Student: How does a binder cover a greasy patch of helix that has lysines and polar side chains around its rim? That is the problem at this site on the RNA-binding protein KhpA, from the Bacteroidota/Chlorobiota group.

The target sequence is: MKEFIEYIVKQLVDKPEKVRIEESNSDQKTIDIKIEVDKTDIGKIVGKQGKNVNALRTLLTAVAAKDRYRATLQVKE

The starting minibinder, 89 residues long, is: SNFNFNEDELTPEFVEHLGEEFKKDAEKVGNKLEGVAKILPKYVKKLKRVAKKNGMSKAVVIIYAAGMIALALGEEHFLELMEKVLKLV

Predicted starting complex, target first:
């Protein structure tokens, strides 16, 4: 999961070398993704009216559900 | 059958459906990079149309194309197919 999210985020930002993705589990059925990018790139991840981050959440939800996991996604500011 | 999704909304069901359709088309060409890459523009065009209807950027097209490819093929050809997606957006 982490590797797919990392690839995608690196395509969206100006400073791909600053991208950090953390994957953890808050419980046995939940995958939690935390995205860290350079402060100047936060807007590129969130997008106008949150449309980009919502698309990332939709993707993550669909991929996680294939293995019967729930998924959360947070952009660290 | 009774599967109900809206092609004008970017939902998990839409992404899953697109991934299943892409997987079927990829199987018809033997799951080979060259053949799969030839069918990819049809799907990217569909994603661009839906994104435009929803006032969404090319970033959304990249995200959903990645989801479609990952759901259909996993890691197989992922990097190579994404390189082609980036040229199409």
């Amino acid at each position: 999961m982490k590797e797919f999210i990392e690839y995608i985020v690196k395509q969206l930002v100006d400073k791909p070398e600053k991208v950090r993705i953390e994957e953890s589990n808050s419980d046995q059925k939940t995958i939690d993704i935390k995205i860290e990018v350079d402060k100047t790139d936060i807007g590129k991840i969130v997008g106008k009216q949150g449309k980009n981050v919502n698309a990332l959440r939709t993707l993550l939800t669909a991929v996680a559900a294939k293995d019967r996991y729930r998924a959360t996604l947070q952009v660290k500011e | 059958s009774n599967f109900n999704f809206n092609e004008d909304e970017l939902t998990p069901e839409f992404v899953e459906h697109l991934g299943e359709e892409f997987k079927k088309d990829a199987e018809k060409v033997g799951n080979k990079l060259e053949g799969v890459a030839k069918i990819l523009p049809k799907y990217v065009k569909k994603l661009k149309r839906v994104a435009k209807k929803n006032g969404m950027s090319k970033a959304v097209v990249i995200i959903y194309a990645a989801g479609m490819i990952a759901l259909a093929l996993g890691e197989e050809h992922f990097l190579e197919l994404m390189e082609k997606v980036l040229k199409l957006v």

Tutor: We can weigh candidates one at a time against the reference, meaning the best design so far. All structures and binding outcomes here are computed predictions, and none is measured in an assay.

Student: The binder's loop residue Met56 rests against target Lys51. Is the M56R candidate predicted to bind less or more avidly than the starting design?

Tutor: Far less avidly. The candidate has no reliable pose, so its contacts cannot be read. Placing a long, positive side chain beside the target's lysine may cause repulsion or crowding.

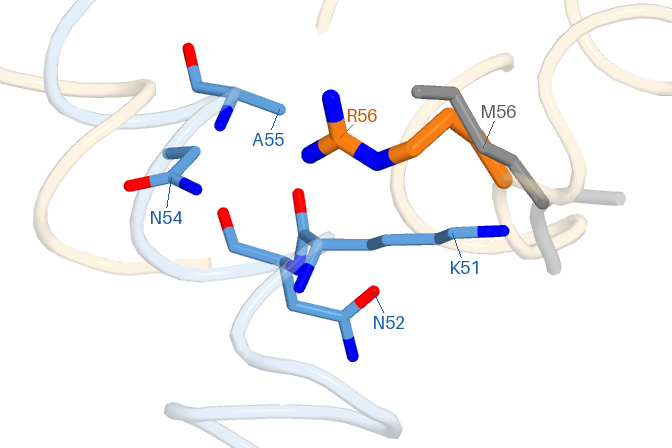
M56R laid onto the reference pose, with the old side chain gray, the new one orange, and target Lys51, Asn52, Asn54 and Ala55 blue. Here and below, any dashes link polar atoms that lie close in one sampled model; a bond that most other predictions lack is treated as absent in the text.

Student: Pro12, in the binder's first helix, lies against target Thr58. Would P12N hurt the binder's grip?

Tutor: No, predicted binding holds steady, and the reference stays. Asparagine only grazes target Thr58 and Thr61, which suggests that the proline's packing contributes little.

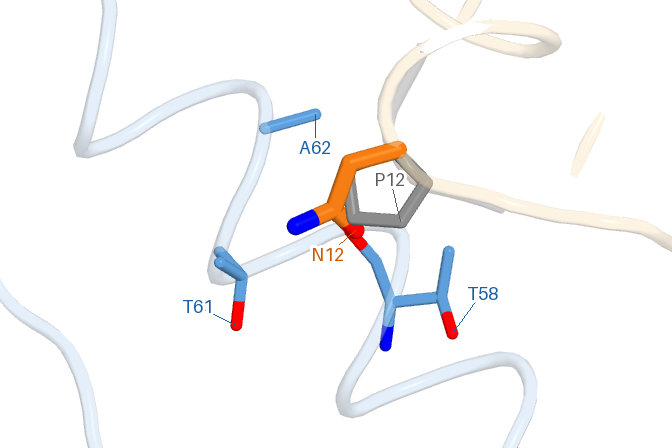
P12N with target Thr58, Thr61 and Ala62.

Student: Back to binder Met56 and its contact with target Lys51: how would you characterise M56A?

Tutor: Improved predicted binding, so this becomes the reference. Alanine hardly reaches that lysine. Together with the arginine result, this suggests the loop does better with a small, neutral side chain here.

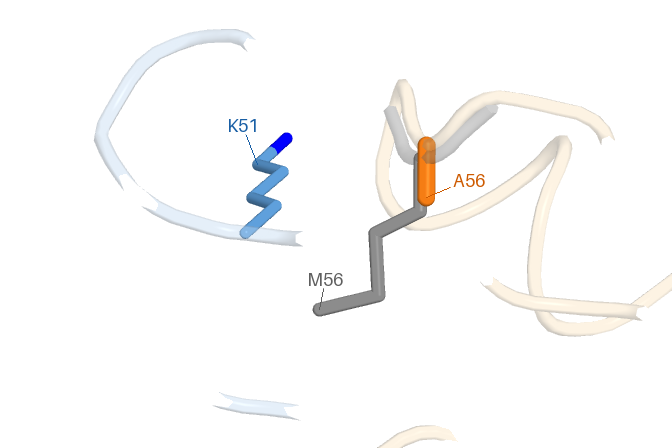
M56A with target Lys51.

Student: Leu71, in the binder's third helix, sits against target Ala62, Val63 and Lys66. If I introduce L71Q, does binding go down?

Tutor: Yes, it is predicted to drop. Glutamine keeps only the packing against target Val63. Its polar amide is probably a poor substitute for leucine on this largely nonpolar surface.

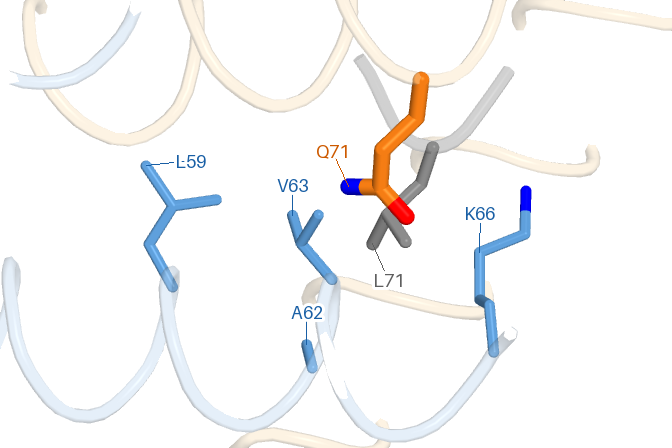
L71Q with target Leu59, Ala62, Val63 and Lys66.

Student: Gly67, in the same binder helix, just brushes target Leu59. Does the G67N candidate bind less or more avidly than the reference?

Tutor: Less avidly, by prediction. Asparagine presses against that leucine, while binder Val60 loses its contact with target Lys51. A polar side chain in a tight, greasy space may nudge the helix out of position.

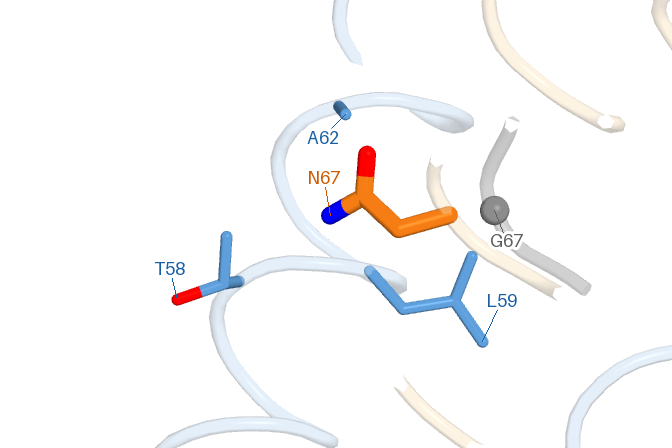
G67N with target Thr58, Leu59 and Ala62.

Student: With M56A in place, binder Pro12 still meets target Thr58. Would P12N hurt the grip in this background?

Tutor: No, binding is expected to hold steady. The asparagine now has no consistent target contact, so this position again seems to carry little weight.

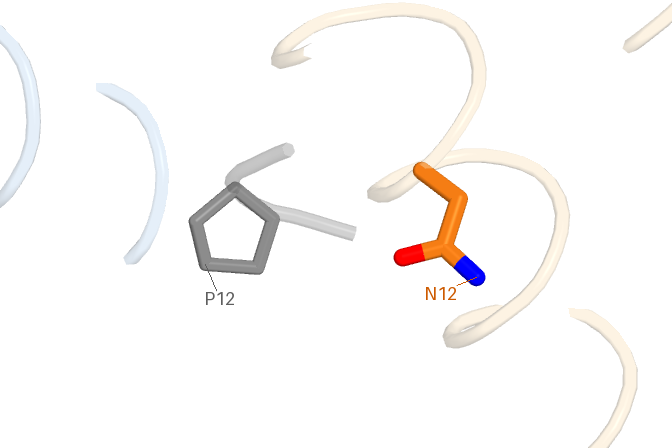
P12N with the earlier binder laid onto the new pose, and no target residue near enough to draw.

Student: Glu16, in the binder's first helix, skims target Ala62. Characterise the outcome of E16N.

Tutor: Unchanged predicted binding. Asparagine lightly touches target Lys66, and target Phe4 gains a contact with binder Ala66 while losing one with binder Glu75. These shifts may be minor or may cancel out, and the swap is not kept.

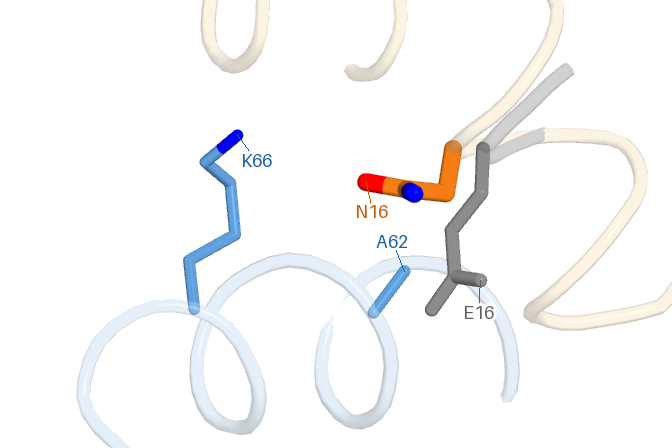
E16N with target Ala62 and Lys66.

Student: So if I introduce L71S, replacing the leucine that covers target Ala62, Val63 and Lys66, does binding go down?

Tutor: Yes, modelled binding drops. A backbone hydrogen bond to target Lys66 remains, but the packing is gone. Two polar replacements of different sizes both fall short, so leucine's hydrophobic bulk is probably what matters.

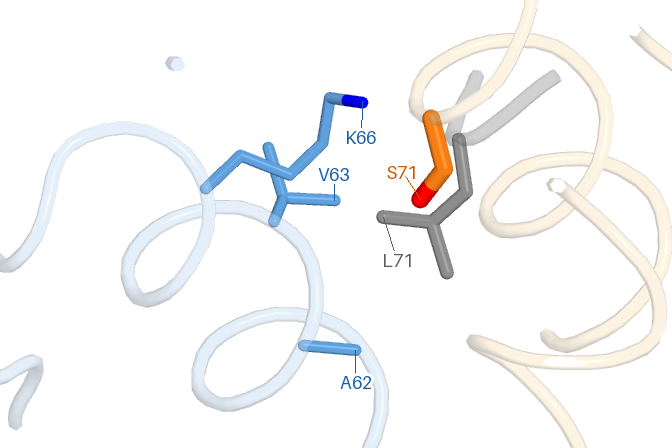
L71S with target Ala62, Val63 and Lys66.

Student: Phe78, in the binder's fourth helix, nestles against target Phe4 and Tyr7. Does the F78I candidate bind less or more avidly?

Tutor: Less avidly, the prediction says. Isoleucine still meets target Phe4 but loses Tyr7. A shorter, branched side chain probably fits this aromatic pair less well than a broad, flat ring.

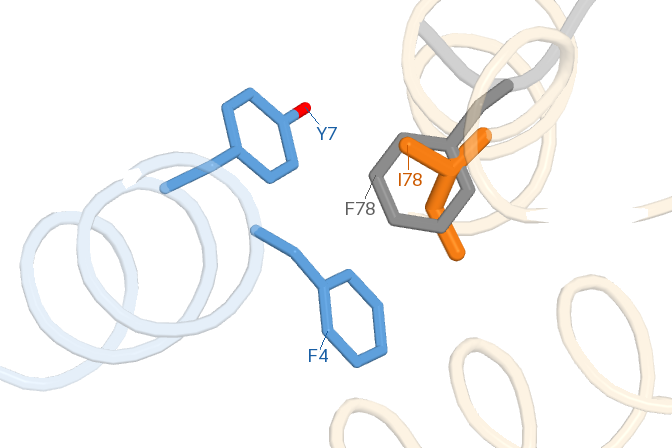
F78I with target Phe4 and Tyr7.

Student: Ala70, in the binder's third helix, makes only glancing contact with target Phe4 and Val63. Would A70L hurt the grip?

Tutor: No, it is predicted to improve it, and the swap joins M56A in the reference. Leucine settles against both target residues, apparently filling nonpolar space that alanine's methyl group leaves open.

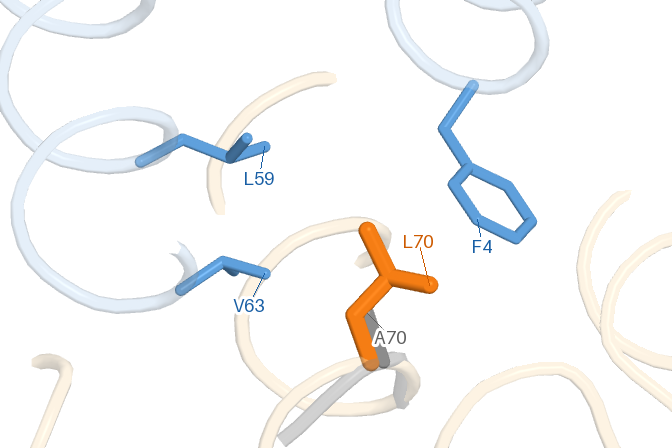
A70L with target Phe4, Leu59 and Val63.

Student: The binder's loop residue Glu75 leans on target Phe4. How would you characterise E75K?

Tutor: Computed binding is unchanged, so glutamate stays. Lysine leans on the same ring. Both side chains have a hydrocarbon stretch, which may matter more for this contact than the charge at the tip.

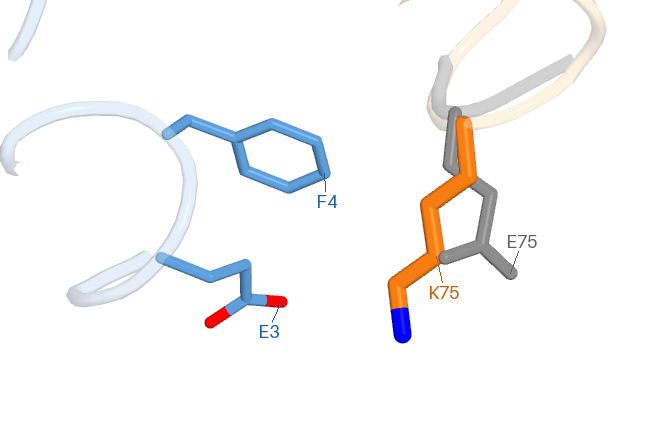
E75K with target Glu3 and Phe4.

Student: Val15, in the binder's first helix, has no lasting contact with the target. If I introduce V15L, does binding go down?

Tutor: No, predicted binding goes up by a large margin, and this candidate becomes the reference. Leucine packs against target Thr58, probably thanks to its longer reach. It also favors helices more than valine does, which may help, since the new contact alone does not clearly explain so large a gain.

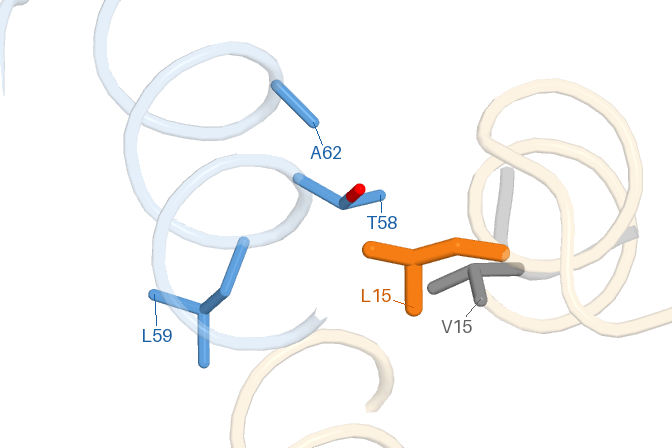
V15L with target Thr58, Leu59 and Ala62.

Student: Nearby, binder Pro12 also rests on target Thr58. Does the P12L candidate bind less or more avidly than the new reference?

Tutor: About equally avidly in the prediction, so proline stays. Leucine reaches target Thr58 and Ala62, while binder Val60 loses its packing against target Asn52. Extra contact in one place may be offset in another.

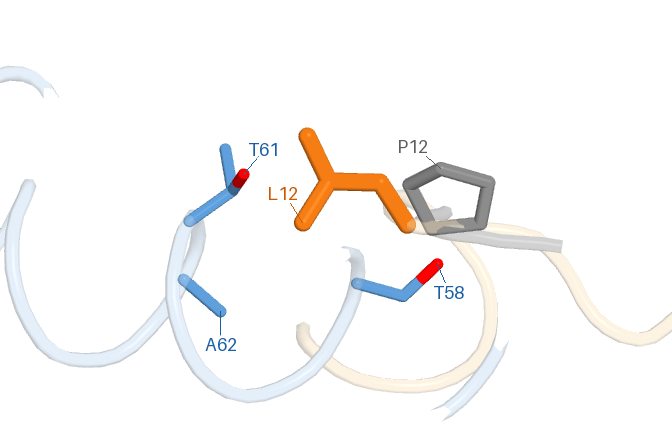
P12L with target Thr58, Thr61 and Ala62.

Student: Leu79, in the binder's fourth helix, lies against target Tyr7. Would L79M hurt the grip?

Tutor: No, binding is expected to hold steady, and the reference stands. Methionine meets the same tyrosine, so either nonpolar side chain seems to serve.

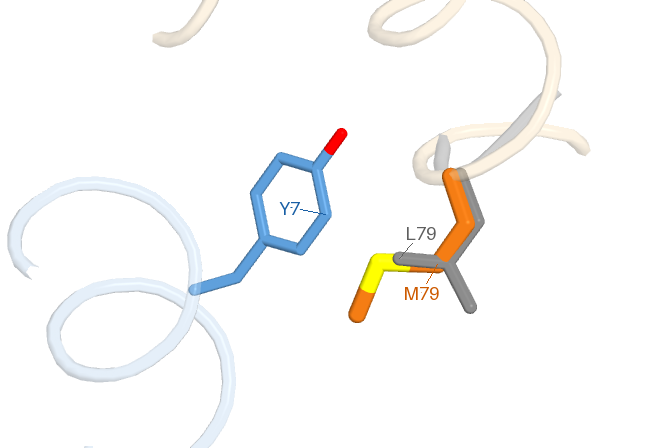
L79M with target Tyr7.

Student: Binder Met82, a turn further along, also contacts target Tyr7. Characterise the outcome of M82I.

Tutor: Unchanged predicted binding, so methionine stays. Isoleucine keeps that contact, although binder Phe78 loses its own with the tyrosine. This cautions us against blaming the F78I result solely on losing target Tyr7.

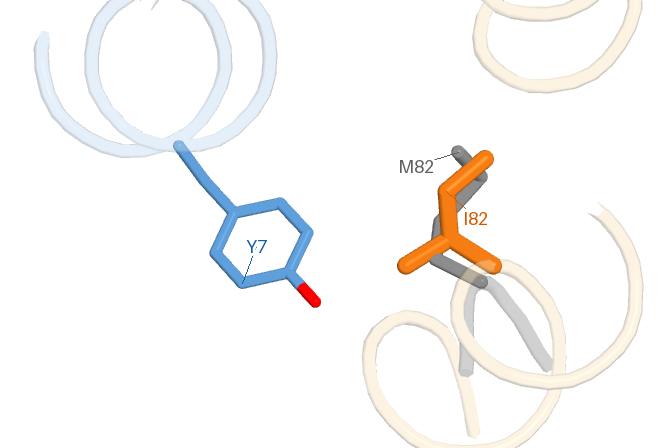
M82I with target Tyr7.

Student: In the reference, binder Phe78 still spans target Phe4 and Tyr7. If I introduce F78Y, does binding go down?

Tutor: No, it is predicted to hold steady, and the swap is not carried forward. Tyrosine keeps both contacts and hydrogen-bonds to the backbone of target Phe4. Elsewhere, binder Gly55 gains a backbone hydrogen bond to target Lys51, while binder Val60 and Ile63 lose packing against target Asn52 and Leu12, respectively. The ring seems to be the useful part, with no net benefit from the hydroxyl.

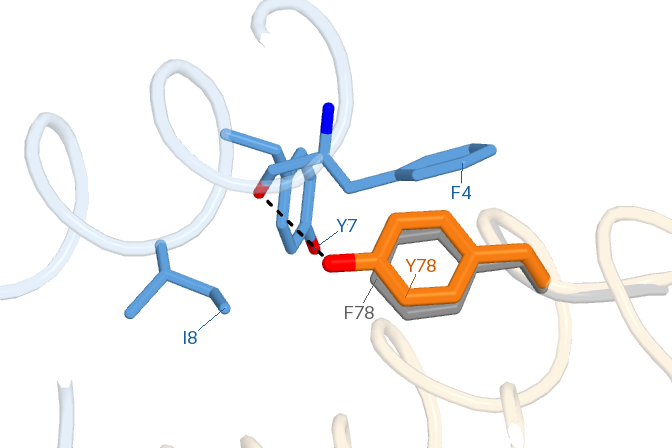
F78Y with target Phe4, Tyr7 and Ile8.

Student: Which design comes out best overall?

Tutor: The one carrying V15L/M56A/A70L. It is predicted to bind far better than the start, and its interface is modelled with confidence.

Its sequence is: SNFNFNEDELTPEFLEHLGEEFKKDAEKVGNKLEGVAKILPKYVKKLKRVAKKNGASKAVVIIYAAGMILLALGEEHFLELMEKVLKLV

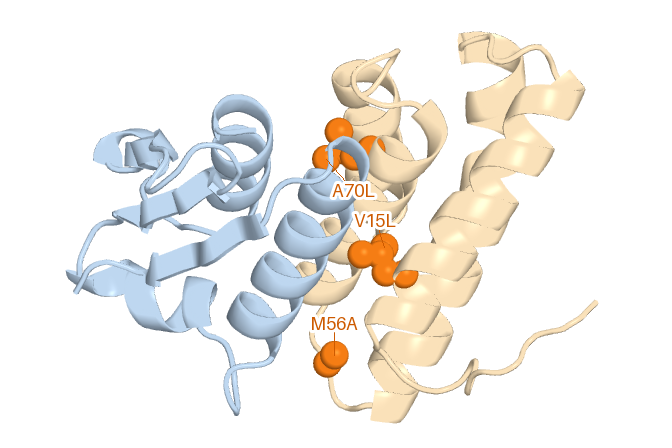
The whole final complex, with the target pale blue, the binder pale orange and the V15L/M56A/A70L side chains as orange spheres.

Student: What does this target want from a binder, then?

Tutor: The predictions favor a nonpolar helical face fitted closely to the target's helices. On the binder's third helix, they favor leucine at 70 against target Phe4 and Val63, and leucine at 71 against target Ala62, Val63 and Lys66. Binder Ile63 spreads over target Leu12, Asn52, Ala55, Leu56 and Leu59, though no swap tests it.

Around that core, they favor leucine at binder position 15 to reach target Thr58, an aromatic ring at 78 for target Phe4 and Tyr7, and a small, neutral residue at 56 beside target Lys51. At the rim, binder Asn54 and Ser57 make hydrogen bonds to target Lys51 and Asn52, also untested. Binder positions 12, 16, 75, 79 and 82 tolerate the swaps tried without gaining from them.

The predictions argue against arginine at binder position 56, asparagine in place of Gly67, polar replacements for Leu71, and trading the ring at 78 for isoleucine.